The target is a putative restriction endonuclease domain-containing protein from Streptomyces.

Target sequence: MIPAPGAKHQRASSRLWHVLDAAAEAAGAPVEVLKTVNVVLPEGLFIPDIAVVDARTVDEDPVACEAEAVLLVVVVSSPASRRIDRLFKPPFYADGGIEHLWRLELEPVPALIVSQLENGRYMERTVAEEGRMTLIEKPFPVEADPAALVRRKR

Starting binder sequence: QKRRAEDALSAQELLDILEGILSNESLTEEQKEAAVRDAMEYFIENSNSESFKRLFRRSFKEFFEQ

Co-folded model of the target and the binder:
């Protein structure tokens, strides 16, 4: 039995979901922001932490989203998962043709790595670093500060 | 969560196994590399998907070339 992600991972994932959902709403983007949804890739089913999916596909209530309907996947990395998330997961999403891949690294310093598919590989476009708001233009305008995603409440 | 038996292991299950190896503080880096190699060879031998094997070999190569 594989243990579930820890509470810090869950907290960061939920906060990034909220940021993405609010940004999609503000942009009028025709998408749904989903957590922990099955995505059908050529190599099998994958379960990203967050998927931004064409809203019309969601209205059909599928048990798994076809890769063609997915605009963005987000992977939230703990220190333990970082090498897998950086090296082994991206090629599978790329083979599915998913245009945008974001990786949120939590420790030692939170960072959001924003990449876009080009010629079968993800190219880093932006790295959002803690301590400032960074504007990410695609798939729709999103402002994010990774520090807010991991911030402890008082 | 019934899996197709002929698919043996999903890509997600393999990634979970690799994460377990890499996070094992009782292993040296050399031991982690050997265990990753063994796990990947096992999955490659038991996979029916040529695209899966190709992608995994690429990630395997990158893992050891840094």
């Amino acid at each position: 039995m594989i243990p579930a992600p820890g509470a810090k991972h869950q907290r960061a994932s939920s906060r990034l979901w909220h940021v993405l959902d609010a940004a999609a709403e503000a942009a009028g983007a025709p998408v749904e922001v989903l957590k922990t949804v099955n995505v059908v890739l050529p190599e099998g089913l994958f379960i990203p932490d967050i998927a931004v999916v064409d809203a019309r596909t969601v209205d059909e209530d599928p048990v798994a989203c076809e890769a063609e309907a997915v605009l963005l996947v987000v992977v939230v990395s703990s220190p333990a998962s970082r090498r897998i998330d950086r090296l082994f997961k991206p090629p599978f999403y790329a083979d599915g043709g998913i245009e945008h891949l974001w990786r949120l690294e939590l420790e030692p310093v939170p960072a959001l790595i924003v990449s876009q598919l080009e010629n079968g590989r993800y190219m880093e476009r932006t790295v959002a670093e803690e301590g400032r708001m960074t504007l990410i233009e695609k798939p729709f305008p999103v402002e994010a500060d990774p520090a807010a995603l991991v911030r402890r409440k008082r | 969560q019934k899996r197709r038996a002929e698919d043996a292991l999903s890509a997600q299950e393999l990634l979970d196994i690799l994460e377990g190896i890499l996070s094992n503080e009782s292993l040296t880096e050399e031991q982690k590399e050997a265990a990753v190699r063994d796990a990947m060879e096992y999955f490659i031998e038991n996979s029916n998907s040529e695209s899966f094997k190709r992608l995994f070999r690429r990630s395997f190569k990158e893992f050891f070339e840094q």

All structures and binding outcomes here are computed predictions, not assay results.

In the first trial, is binding impaired by A11D, L55F and F63E together? Yes, it is predicted to be weaker than for the template, the best design so far, which is the starting binder. There, A11 rests on target F46, L55 on target E43, P91, F92 and D95, and F63 on target R83, L87 and F88. The variant has no reliable pose. Placing carboxylates against nonpolar side chains may be costly, but no replacement can be singled out.

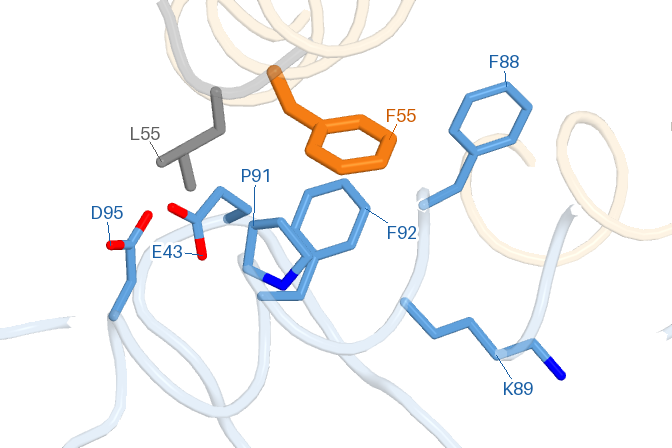
L55F near target E43, P91, F92 and D95, with the old side chain gray, the new one orange and target residues blue. In every panel, a dashed line is a polar contact in that particular model; only those that persist from model to model count as bonds in the text.

Which word suits the L18V variant's binding, stronger or weaker? Neither; it is predicted to be about equal. L18, in the binder's first helix, lies against target I84 and F88. Valine is shorter but still nonpolar, though its contacts cannot be modelled with confidence. The template stays.

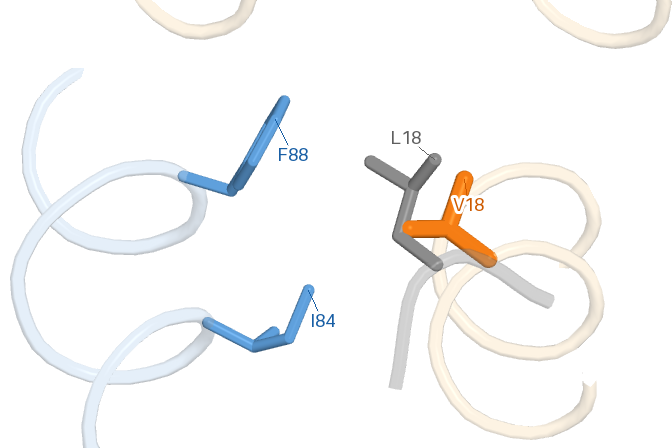
L18V beside target I84 and F88.

What happens to affinity when F63V enters the binder? Predicted affinity holds steady, and the template is unchanged. F63, late in the third helix, covers target R83, L87 and F88. Valine's placement is uncertain, but the result suggests that the ring is dispensable.

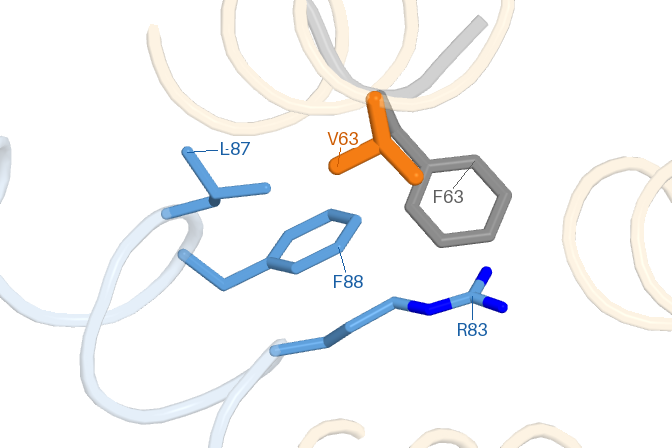
F63V beside target R83, L87 and F88.

Is a colleague justified in thinking that the A11F, L18I and S23Y variant binds more poorly than the template? Yes, the prediction agrees. The original first-helix residues touch target F46, I84 with F88, and A80, respectively. Two small side chains become large rings, which might crowd the interface, but no dependable pose shows whether they do.

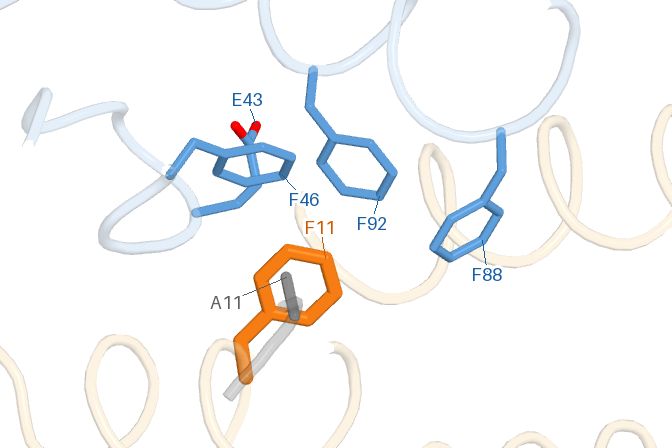
A11F near target E43, F46, F88 and F92.

Do F52Y and L55V impair binding? No, it is preserved in the prediction, and the template stands. Both original third-helix residues touch target E43 and F92, with L55 also reaching P91 and D95. One side chain gains a hydroxyl and the other shortens, but their new contacts are unresolved.

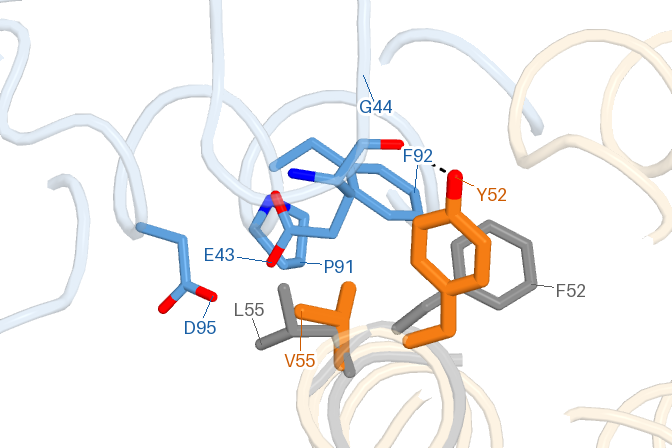
F52Y and L55V near target E43, P91, F92 and D95.

Stronger or weaker: how does the variant with E19V and L22F bind? About equally, by prediction, so neither is kept. In the template's first helix, E19 meets target S81 and L22 meets target I84. Removing a charge and adding a ring brings neither an evident benefit nor a trustworthy pose.

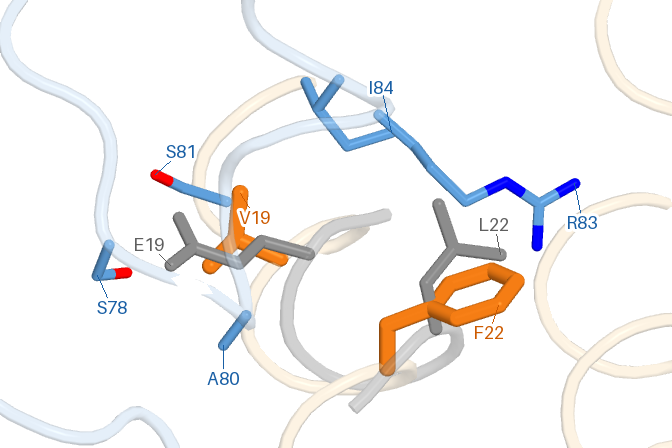
E19V and L22F near target A80, S81 and I84.

How does affinity respond to L55F alone? Predicted affinity rises, and this variant becomes the template. The binder shifts, and position 55 trades target E43, F92 and D95 for P90, A94 and R121 while keeping P91. Flat aromatic rings pack well against prolines, which may explain the gain. The first helix gives up contacts with target I2, S81 and I84, while binder L15 reaches target F92. The first trial's loss therefore probably comes from the accompanying acidic replacements.

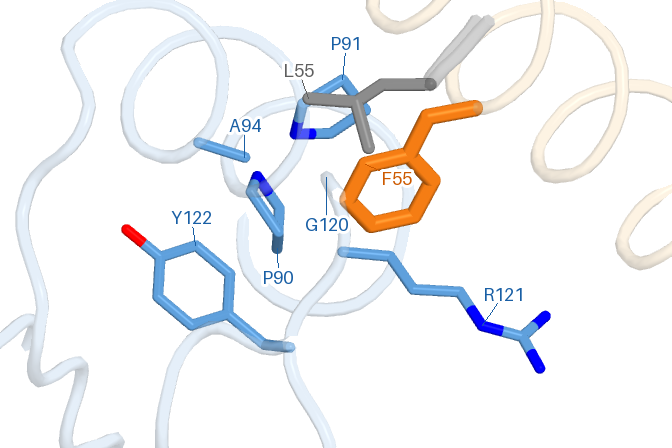
L55F near target P90, P91, A94 and R121, with the old binder laid onto the new pose.

Is it true that the L15F variant binds more poorly than the template? Yes, according to the model, so it is set aside. L15, in the first helix, sits among target F46, F88, K89 and F92. Phenylalanine exchanges F88 for I84, binder L18 and L22 also reach I84, and binder A11 leaves target E43. These contacts do not readily explain the decline.

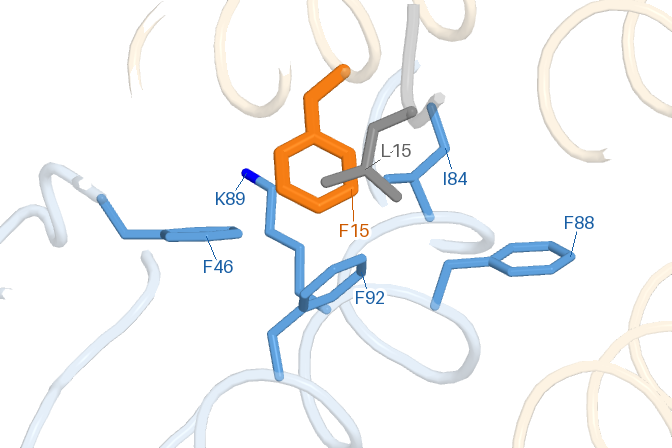
L15F among target F46, I84, F88, K89 and F92.

Is binding impaired when L15F is paired with L22F? Yes, the prediction is again weaker. In this template L22 has no lasting contact with the target, and the variant cannot be placed reliably. The second ring does not make up for the first.

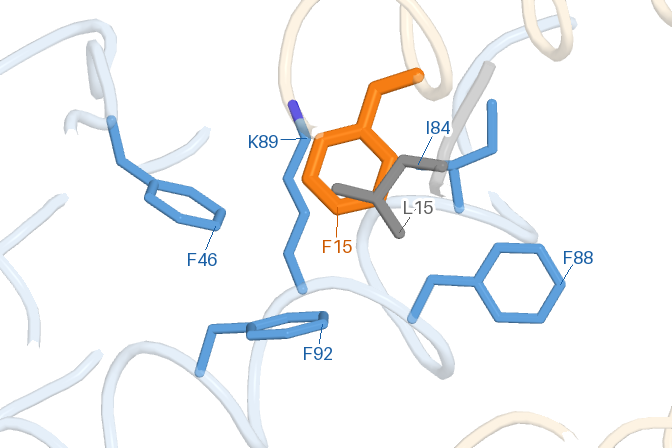
L15F in the paired variant, near target F46, F88 and F92.

Which describes binding with A11M and Q12W, stronger or weaker? Much weaker, as computed. Binder A11 fits against target E43, F46 and F92, while Q12 only grazes target L45 and F46. No credible pose emerges. Every variant that enlarges position 11 has fared worse, hinting at limited room, though other replacements are always present.

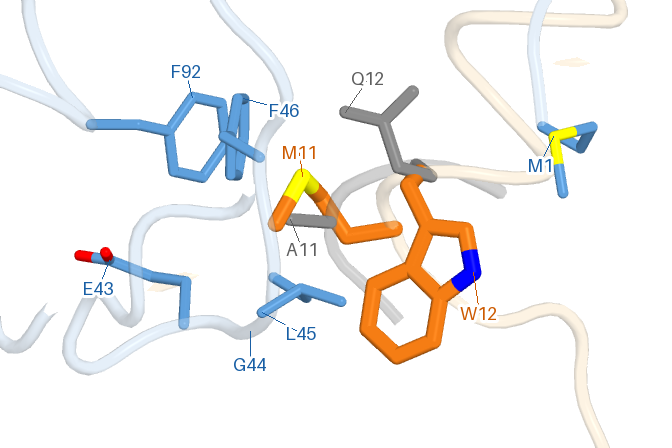
A11M and Q12W near target E43, L45, F46 and F92.

What becomes of affinity with F52L and R58Y? Predicted affinity falls. Leucine at binder position 52 keeps target E43 and F92 but loses P91 and D95. Tyrosine at 58 removes a positive charge near target R121, yet scarcely reaches that residue. Binder S49 also loses its hydrogen bond to target D95. Lost packing and hydrogen bonding may outweigh both the relieved repulsion and a new salt bridge from binder E29 to target R83.

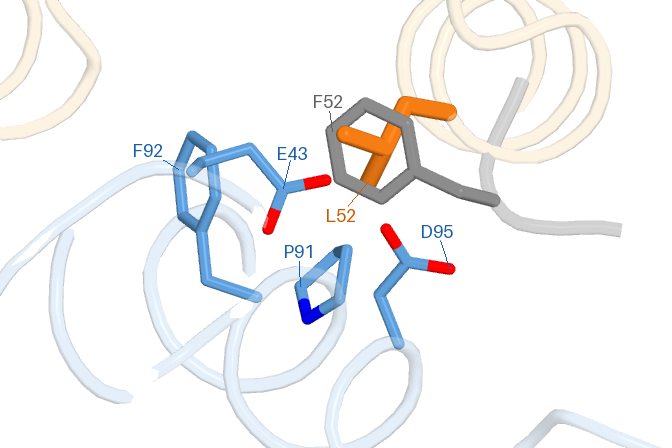
F52L near target E43, P91, F92 and D95.

Would you agree that the S59G variant binds more poorly than the template? Yes, it is predicted to bind far more poorly. S59, in the third helix, hydrogen-bonds to the backbone of target L87 and nestles against L87 and F88. Glycine has no hydroxyl and tends to loosen helices. Either could matter in this template, but the variant's pose is uncertain.

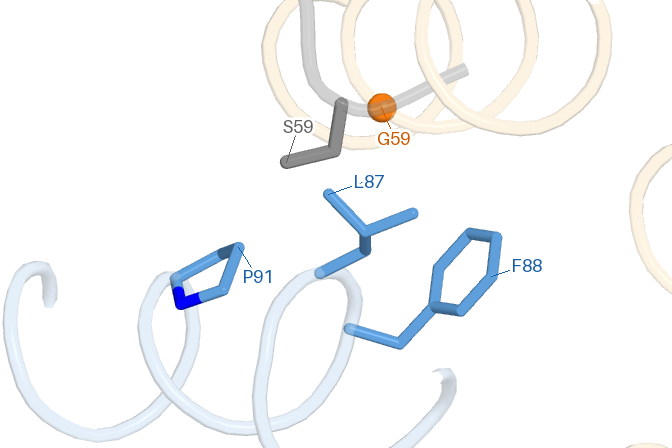
S59G near target L87, F88 and P91.

Does S59L impair binding? Yes, predicted binding is weaker, though the drop is smaller than with glycine. Leucine favors helices but cannot form serine's side-chain hydrogen bond to target L87, and it needs more space. Without a secure pose, one can only infer that this template benefits from the serine.

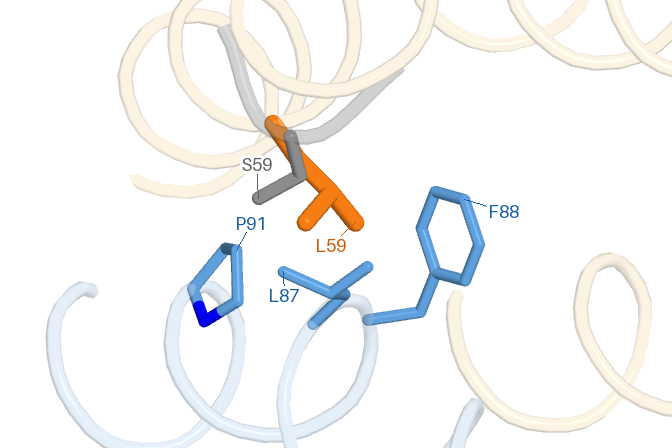
S59L near target L87, F88 and P91, with the variant laid onto the earlier design's pose.

Is the S51T variant's binding stronger or weaker? Neither; the two are predicted to be comparable, and the template stays. At this position early in the third helix, neither serine nor threonine touches the target consistently, so the extra methyl group probably has little to act on.

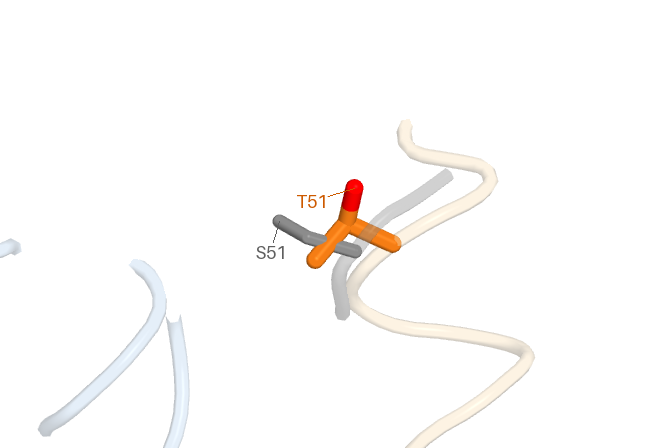
S51T, with no target residue close enough to be drawn.

What happens to affinity when L15F, N46R and F63L are combined? Predicted affinity falls sharply. In the template, L15 and F63 both touch target F88, while N46, in the second helix, has no stable contact. The variant yields no convincing pose. L15F is already unfavorable alone here, but the further loss cannot be assigned to either companion.

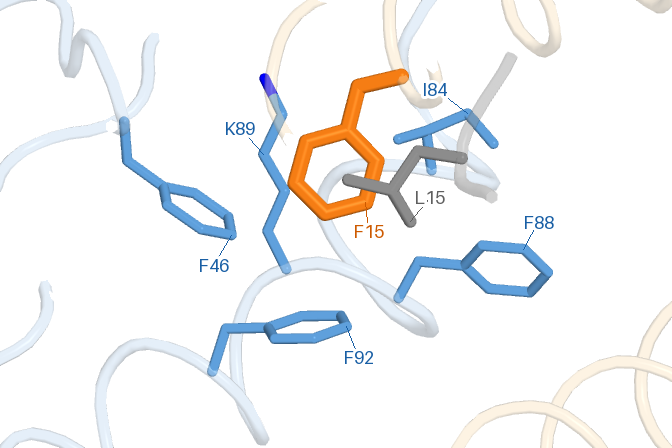
L15F in the triple variant, near target F46, F88 and F92.

Is it true, as a colleague suspects, that the L15F, F56M and S59G variant binds more poorly than the template? No, it is predicted to bind more strongly, and all three replacements are carried forward. The binder shifts, and F15 adds target I84 to leucine's contacts with F46, F88, K89 and F92. M56 keeps target F88 and F92 but releases P91, while G59 loses the hydrogen bond and just brushes target L87 and F88. Binder Q12 gains a hydrogen bond to the backbone of target I47.

L15F and S59G are each unfavorable alone, so their effects depend on context. Perhaps trimming the third helix at 56 and 59 lets the binder settle around the new ring. F56M is not tested alone, so the credit belongs to the combination.

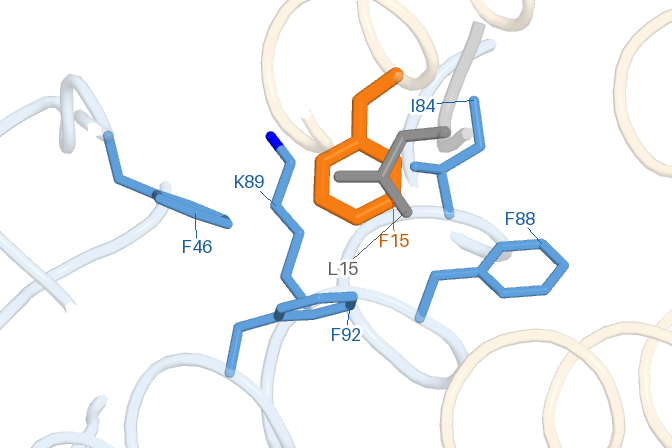
L15F, in the variant with F56M and S59G, among target F46, I84, F88, K89 and F92.

Is binding impaired by F63L on this template? Not at all; it is predicted to be enhanced, and the variant becomes the template. Leucine still touches target R83, L87 and F88, although a backbone hydrogen bond from position 63 to R83 disappears. Binder S51 gains a hydrogen bond to target E43, Q12 loses its bond to target I47, and F15 slips off target F88. With both gains and losses, the contacts offer no clear explanation.

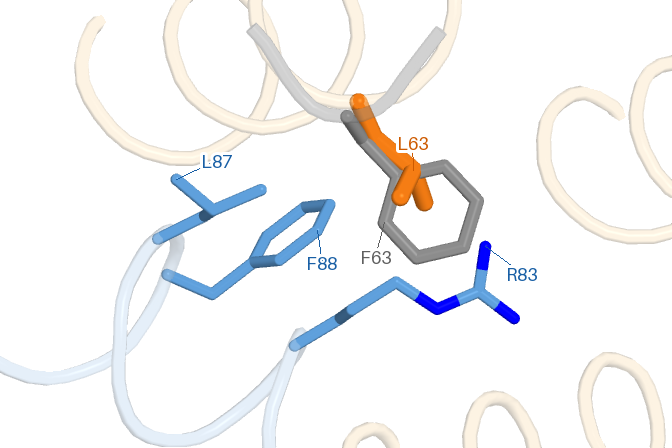
F63L beside target R83, L87 and F88.

Choose a word for the Q12G variant's binding: stronger or weaker? Weaker, and by a wide predicted margin. Binder Q12 lies against target I47, whereas glycine makes no lasting contact, and binder D16 also loses target P3. The missing side chain and a more flexible first helix could both contribute.

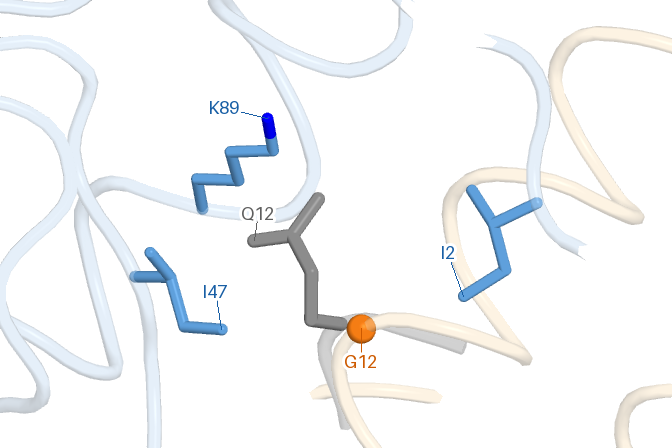
Q12G near target I2, I47 and K89.

Where does affinity go with S51T and L63A? Predicted affinity rises, and both are kept. T51 still touches target E43 but without the hydrogen bond, and A63 retains only target F88. Elsewhere, binder Q12 regains its bond to the I47 backbone, F15 returns to F88, and E29 forms a salt bridge with target R83. A smaller residue at 63 may allow these adjustments. However, S51T was neutral only in an earlier pose where it missed the target, so neither replacement can take sole credit.

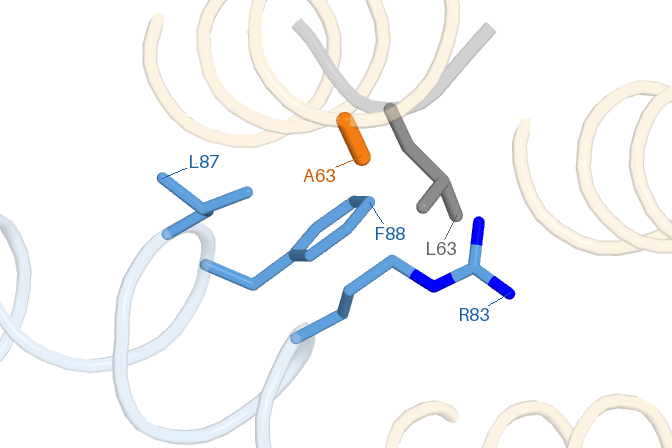
L63A near target R83, L87 and F88.

This last variant is the best overall. It carries L15F, S51T, L55F, F56M, S59G and F63A, has a confidently modelled interface, and is predicted to bind far better than the starting binder.

Final binder sequence: QKRRAEDALSAQELFDILEGILSNESLTEEQKEAAVRDAMEYFIENSNSETFKRFMRRGFKEAFEQ

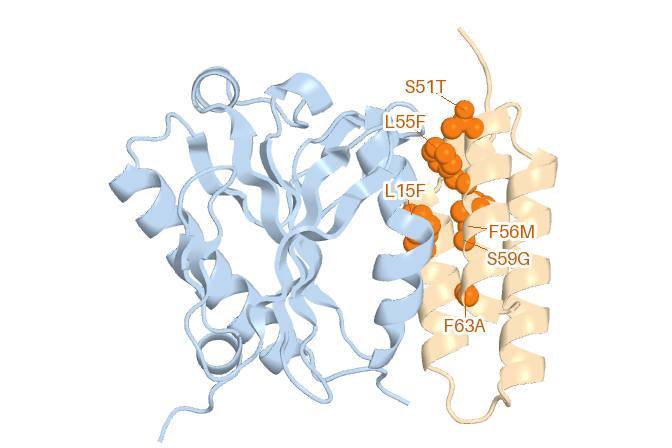
The final complex, with the target pale blue, the binder pale orange and side chains that differ from the start as orange spheres.

For this target, the predictions favor nonpolar coverage of F46, I84, F88, P91 and F92. The binder's first helix supplies F15 at the center, with L18 and L22 against target I84. Its third helix supplies aromatic rings at 52 and 55, along with M56 and F60. Phenylalanine at 15 and glycine at 59 are favored only as a set with M56, while position 63 does well with a smaller nonpolar side chain in that setting.

Around this core, the models favor Q12 reaching the backbone of target I47, E29 pairing with target R83, and small hydroxyl-bearing residues at 49 and 51 beside target E43. They argue against glycine at 12 and against replacing S59 on its own. More tentatively, since these changes are tested only in groups, they discourage bulk at 11, acidic residues at 11 and 63, and loss of the ring at 52.